Side-chain swaps in a minibinder against a PARP catalytic domain

The target is a PARP catalytic domain-containing protein from Euteleostomi.

Target sequence: MCASERLTGFRKTCLRSDEEPKNDQVYTMYHGTTLEAAQQIISYGFMPSNSGMLGKGVYVSRDEDKAASYPLEEEDRRHQVILELRVNAGRVKKIDYQGHPLQKTWHKRGYDTAWVPPGCGMVASEREEDCVWDPNRIQVIDVVKAPKKSLIYSFFRICQGRLLIQ

Starting binder: MSEEEKLRRLNRLLDDLKRTLRRYVATGDEDYVEELYRILDAIADVFQSMGLDDERKKDLIRQVSEVVSEFNKAEEARQ

A model of the two together, with the target as the first chain:
């Protein structure tokens, strides 16, 4: 697990909860989901959510602990998969209050990623939120948690290993 | 190994994968799960060495995805 990351020579660039993402920077991020959804994501890429605080897009987490809180239904977390991602942030827009004029329209104004800072009164948990409009900015680079005795690690290797390991 | 030989091996591995899954579902014998891992690893190795076009890549992923989904259903039904 950790050894393979070091052997690949990839440098991880992570975001702290309160850090503003830099335009055009590539970040390591995470996505917690069900086994079935993870299989679809690995096979076909992300499908944007049509709903959410920041509108349409792919909602991603800055750290694994936050990703581990998804799916929100505790029953669905029994078959949880956490994906590690490389995300090209593109042009970034901060949305820091409820009712912001661009809250669900930031993409129309030329932004590729929108984020909500922690503690600004928009999110019930007071956690940050990050939303990426175009799934093509997101690459799955690892499966970091999955159900015991699942085939998803092997499936990921078939789907993505050629592109990630050279 | 030629690309043709790799493709023939890949198709044989896909057949083995499907057959092994059916045997696991029918028997519950955990030795078949270990065999599924080995076959998937071999598929990954062959695929990584090939230059398949996008259509063939999608078809490979579809076939493996179906097996993985059936396995997951079988495991969920047991738990």

All structures and binding effects here are computed predictions, and none has been measured.

The first mutant, I43→V + A44→Y + D45→Q, is predicted to be neutral relative to the starting binder, which remains the reference. All three swaps are in helix 2. Valine still touches target I158, and tyrosine lies against target R157 and I158 as alanine did. Glutamine gives up the salt bridge to R157, which may be dispensable because binder D41 pairs with the same arginine.

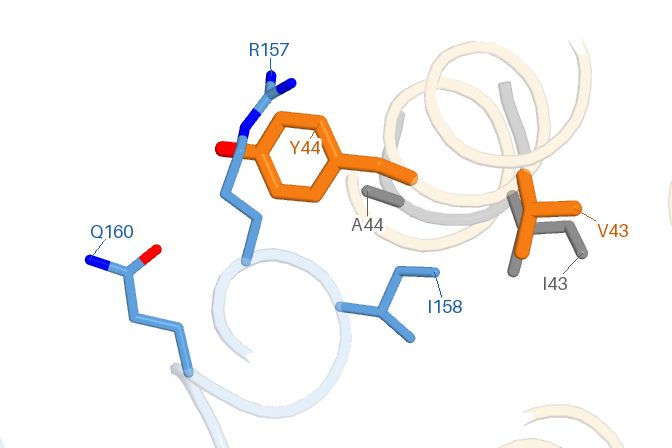
A44→Y and I43→V beside target R157, I158 and Q160, with old side chains in gray, new ones in orange and target residues in blue. Each close-up shows one of several predicted models, with close polar atoms joined by dashes; only those that persist from model to model count as bonds in the text.

L40→E + V68→I + N72→D is predicted to be strongly deleterious. Binder L40, in helix 2, covers target L151, S154 and I158. Glutamate hydrogen bonds to the backbone of target F155 but loses I158, and burying a charge in this greasy patch is probably costly. In helix 3, isoleucine keeps valine's contacts, while D72 and the backbone of binder S65 lose hydrogen bonds to target Q39.

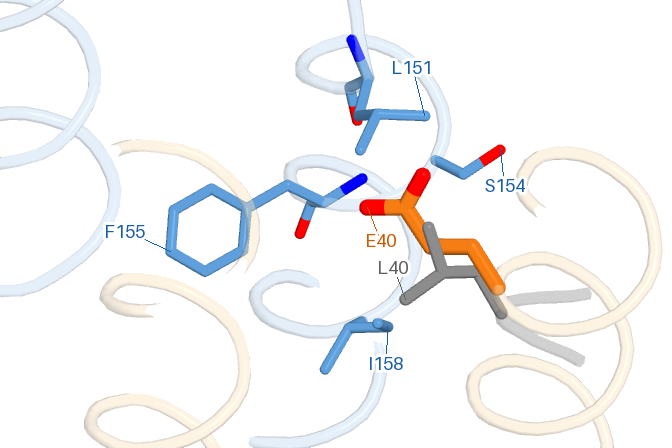
L40→E with target L151, S154, F155 and I158.

For A44→L + I61→R + F71→W, the prediction is a large deleterious effect. Binder I61, in helix 3, rests against target S43, F155 and C159. Arginine retains only C159 and brings a positive charge near target R162, a plausible source of trouble. L44 and W71 keep their predecessors' partners, with W71 adding target S150 and a hydrogen bond to the K149 backbone, but binder F47 comes off target I158.

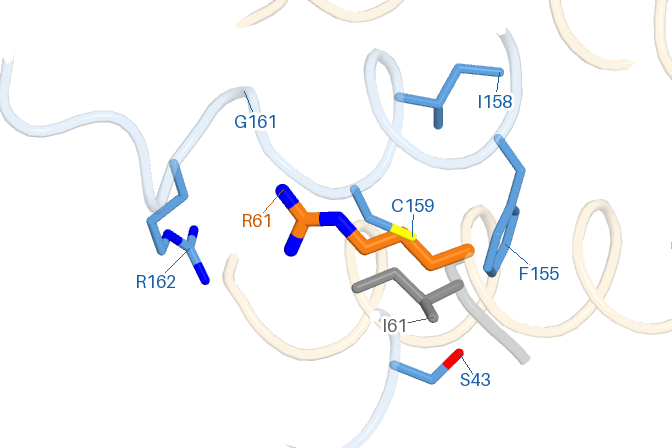
I61→R with target S43, F155, I158, C159, G161 and R162.

M50→I + S69→P + F71→L is also predicted to be severely deleterious. The complex cannot be modelled reliably, so only the old contacts offer clues. The backbone of binder loop residue M50 bonds to target R162, S69 bonds to target Q39, and F71 leans on target K149 and L151. Proline is the natural suspect, since it removes a hydroxyl and tends to disrupt a helix.

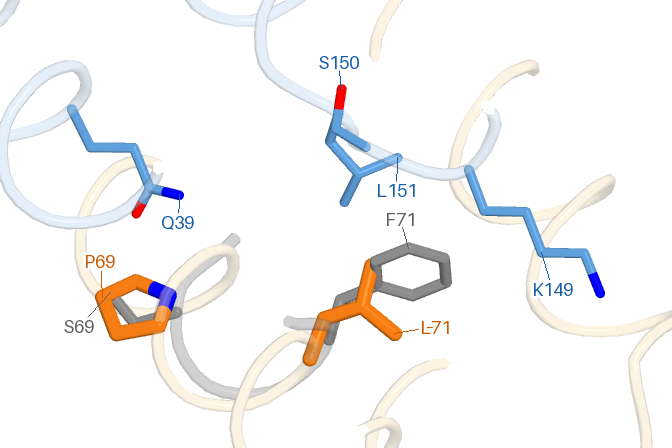
F71→L and S69→P near target Q39, K149, S150 and L151.

D41→T + L52→Q + E75→R comes out as deleterious in the prediction. Binder D41 and E75 form salt bridges with target R157 and K149, respectively. Threonine only grazes R157, and arginine touches K149 but now shares its charge. Q52, in the loop, merely brushes target R162. Binder V64, V68 and F71 also lose packing, so the cost may extend beyond the charge pairs.

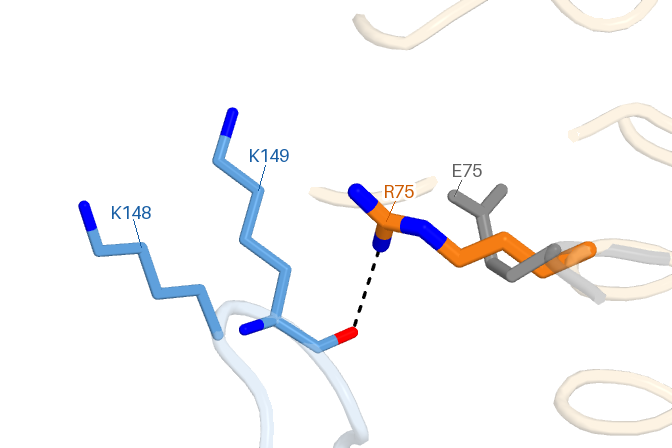
E75→R beside target K148 and K149.

With Y24→R + D41→V + V68→L, the predicted effect is strongly deleterious, and no dependable binding arrangement emerges. Binder Y24, in helix 1, sits at the edge of target K149, where arginine could be repelled. Valine cannot replace the D41 salt bridge, and leucine may fit poorly where V68 nestles among target Q39, L151 and F155. These remain guesses.

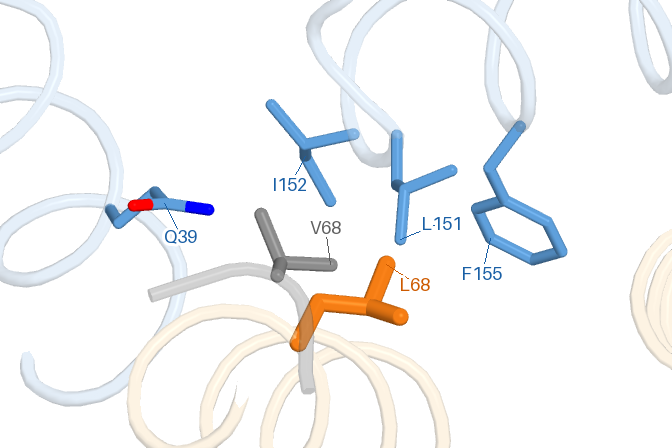
V68→L with target Q39, L151, I152 and F155.

Y37→T + D41→Q + A44→M, all in helix 2, is predicted to be highly deleterious. Threonine scarcely reaches target L151, which tyrosine lay against, and glutamine loses the salt bridge to target R157. Methionine keeps alanine's partners, but neighboring binder I43 loses target I158. Weakening both the packing and the charge pairing along this helix could account for the drop.

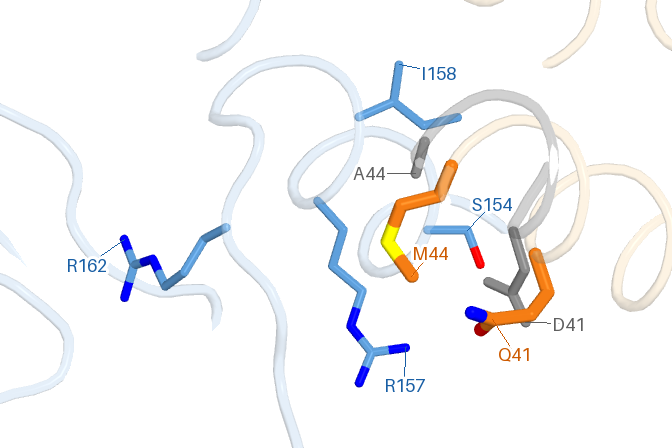
A44→M and D41→Q with target S154, R157, I158 and R162.

A large deleterious effect is predicted for K57→Y + V68→D + F71→R, again without a trustworthy model of the complex. Replacing binder K57 removes a like charge near target R162, which should be harmless. The other swaps put charges where helix 3 meets hydrophobic target L151 and F155, and R71 would also face target K149, so they seem likelier causes.

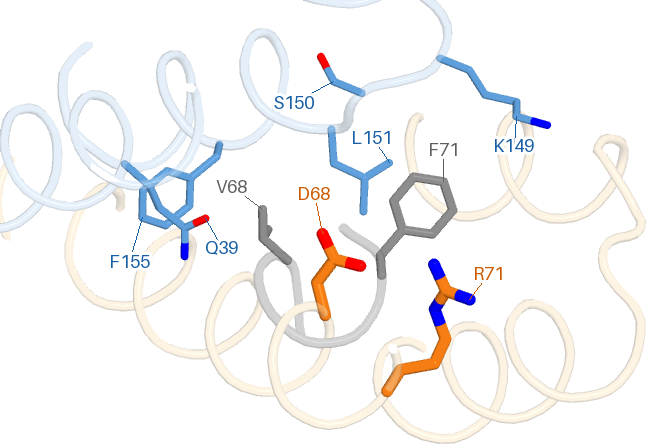
V68→D and F71→R, laid onto the earlier design's pose, with target Q39, K149, S150, L151 and F155.

E30→D + D53→T + E76→R is predicted to be beneficial. At the end of helix 3, binder E76 simply touches target H79, whereas arginine also hydrogen bonds to it and forms a salt bridge with target E36. In helix 2, D30 preserves the salt bridge to target K149 and lies against it, while binder Y24 gains a hydrogen bond there. Loop position 53 has no lasting contact either way. Charge matching at 76 is an attractive explanation, though it is not isolated. All three swaps carry forward into the new reference.

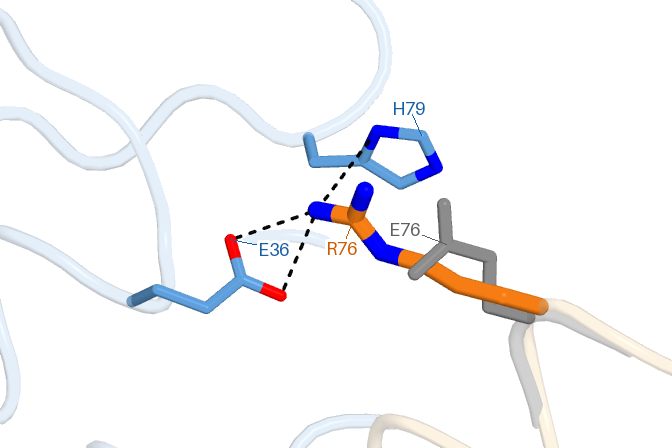
E76→R with target E36 and H79.

Against that reference, L40→V + I43→F + E75→D is predicted to be deleterious. The shorter valine touches only target S154, letting go of L151 and I158. F43 still meets I158, and D75 still pairs with target K149. Binder Y24 loses its hydrogen bond, while Y37, D41 and Q48 gain some. As with L40→E, reduced hydrophobic coverage at position 40 may outweigh new polar contacts.

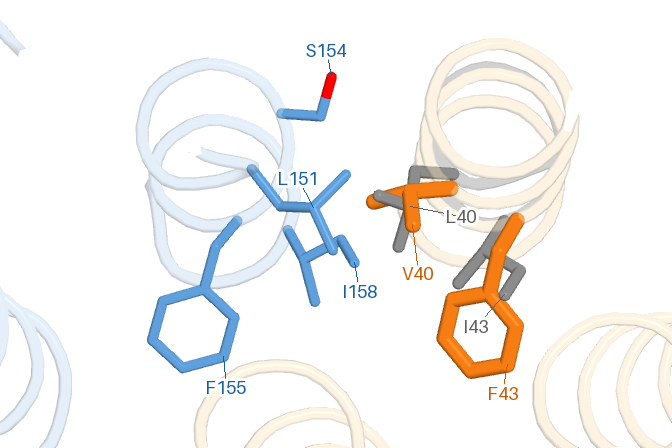
L40→V and I43→F with target L151, S154, F155 and I158.

The prediction for Q48→L + E75→R + R76→F is deleterious too. Leucine, in helix 2, settles more fully against target G161, and phenylalanine spreads over target L35, H79, P147 and S150. However, the salt bridges from 75 to target K149 and from 76 to target E36 disappear, and binder L40 and A44 slip off target I158. The added packing apparently fails to compensate.

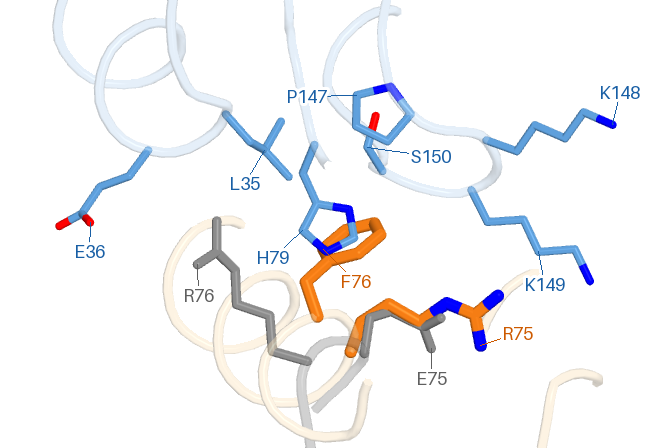
R76→F and E75→R with target L35, E36, H79, P147, K148, K149 and S150.

D30→N + L36→F + S69→T is predicted to be deleterious by a wide margin. Asparagine loses target K149, although binder E34 takes over the salt bridge. F36, in helix 2, still contacts target L151, and T69 still bonds to target Q39. Binder Y24 and V33 leave K149, and I61 leaves target F155, but the contacts do not really explain so large an effect.

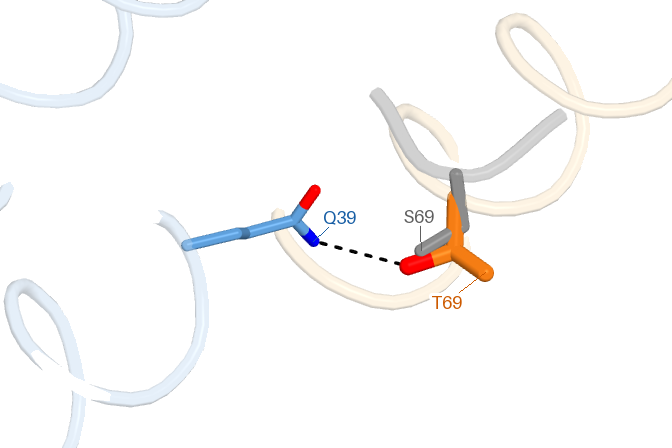
S69→T beside target Q39.

V33→D + S65→W + F71→W is predicted to be heavily deleterious. In helix 2, D33 turns a packing contact with target K149 into a salt bridge, while binder E75 and Y24 lose their bonds to that lysine. In helix 3, W65 covers target Q39, Q40, S43, Y44 and F155 but gives up serine's side-chain and backbone hydrogen bonds to Q39. W71 trades packing against K149 for a bond to its backbone. Both mutants containing W71 fare badly, though neither isolates it.

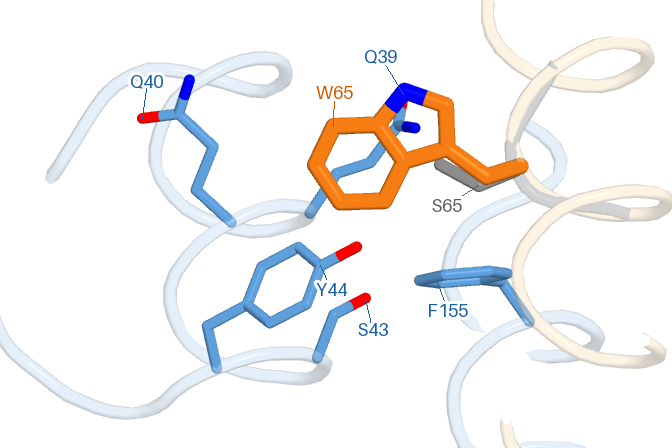
S65→W with target Q39, Q40, S43, Y44 and F155.

D45→I + N72→V + R76→Y has a deleterious predicted effect. Binder position 45 has no stable contact in this reference or the mutant, and valine touches target L35 as asparagine did. Tyrosine lies against target L35 and H79 but loses arginine's E36 salt bridge and H79 hydrogen bond. Alongside R76→F, this suggests that the site prefers a positive charge to a ring.

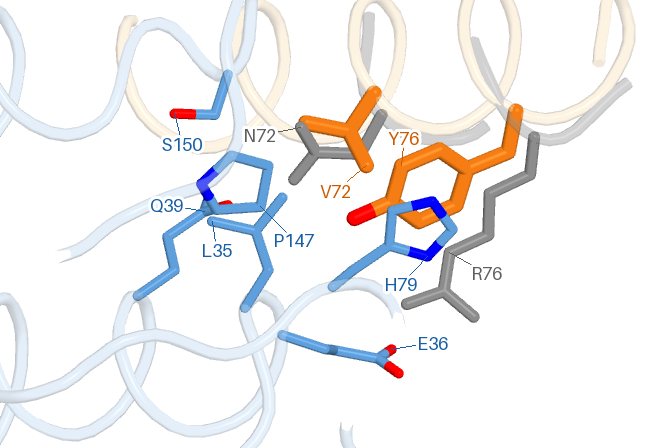
R76→Y and N72→V with target L35, E36, Q39, H79, P147 and S150.

Y37→N + K58→E + S65→F is predicted to be beneficial. Asparagine keeps the contact with target L151 and adds hydrogen bonds to target S154 and the S150 backbone. In helix 3, K58 had no persistent partner, whereas glutamate forms a salt bridge with target R162. Phenylalanine covers the same target residues as tryptophan did, while preserving the backbone hydrogen bond to Q39. Each swap plausibly helps, despite a few contacts lost elsewhere, and all three are kept.

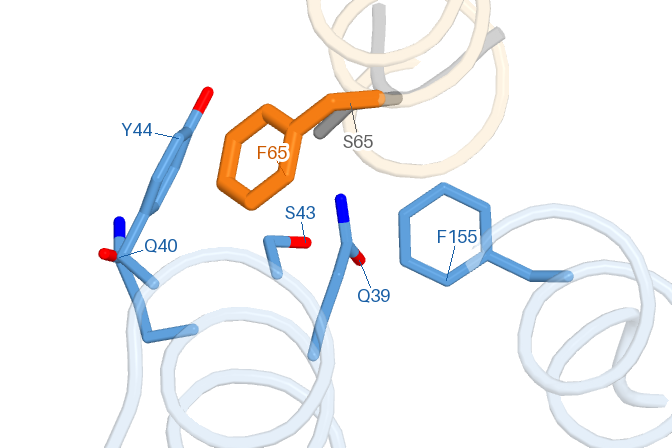
S65→F with target Q39, Q40, S43, Y44 and F155.

That mutant is the best design overall, with a confidently modelled interface and better predicted binding than the start. It carries E30→D + Y37→N + D53→T + K58→E + S65→F + E76→R.

Final binder: MSEEEKLRRLNRLLDDLKRTLRRYVATGDDDYVEELNRILDAIADVFQSMGLTDERKEDLIRQVFEVVSEFNKAERARQ

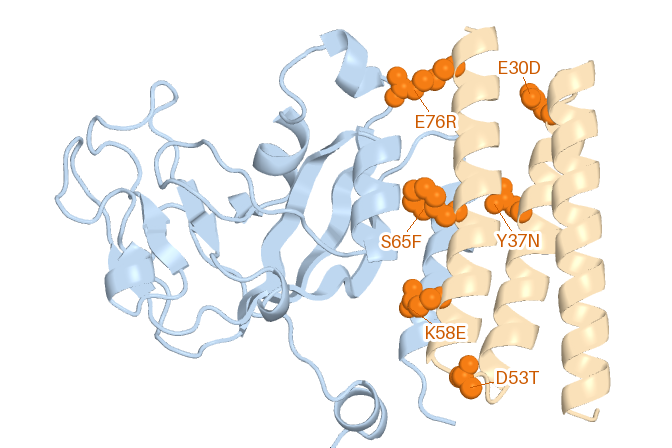
The whole final complex, with the target in pale blue, the binder in pale orange and side chains that differ from the start as orange spheres.

The predictions favor a hydrophobic face on helices 2 and 3, with binder L36, L40, I43, F47, I61, V64, V68 and F71 covering the patch around target L151, F155 and I158. They also favor phenylalanine at binder position 65, reaching toward target Y44, with polar N37 bonding to target S150 and S154, and S69 and N72 bonding to target Q39. Around the rim they favor complementary charges: acids at binder 30 and 75 near target K149, at 41 for R157 and at 58 for R162, plus arginine at 76 for E36.

Since swaps always come in groups, the warnings for individual positions are inferences. The predictions argue against charges at binder 40, 61, 68 or 71, a shorter side chain at 40, tryptophan at 71, proline within helix 3, and giving up the charge pairing at 41, 75 or 76.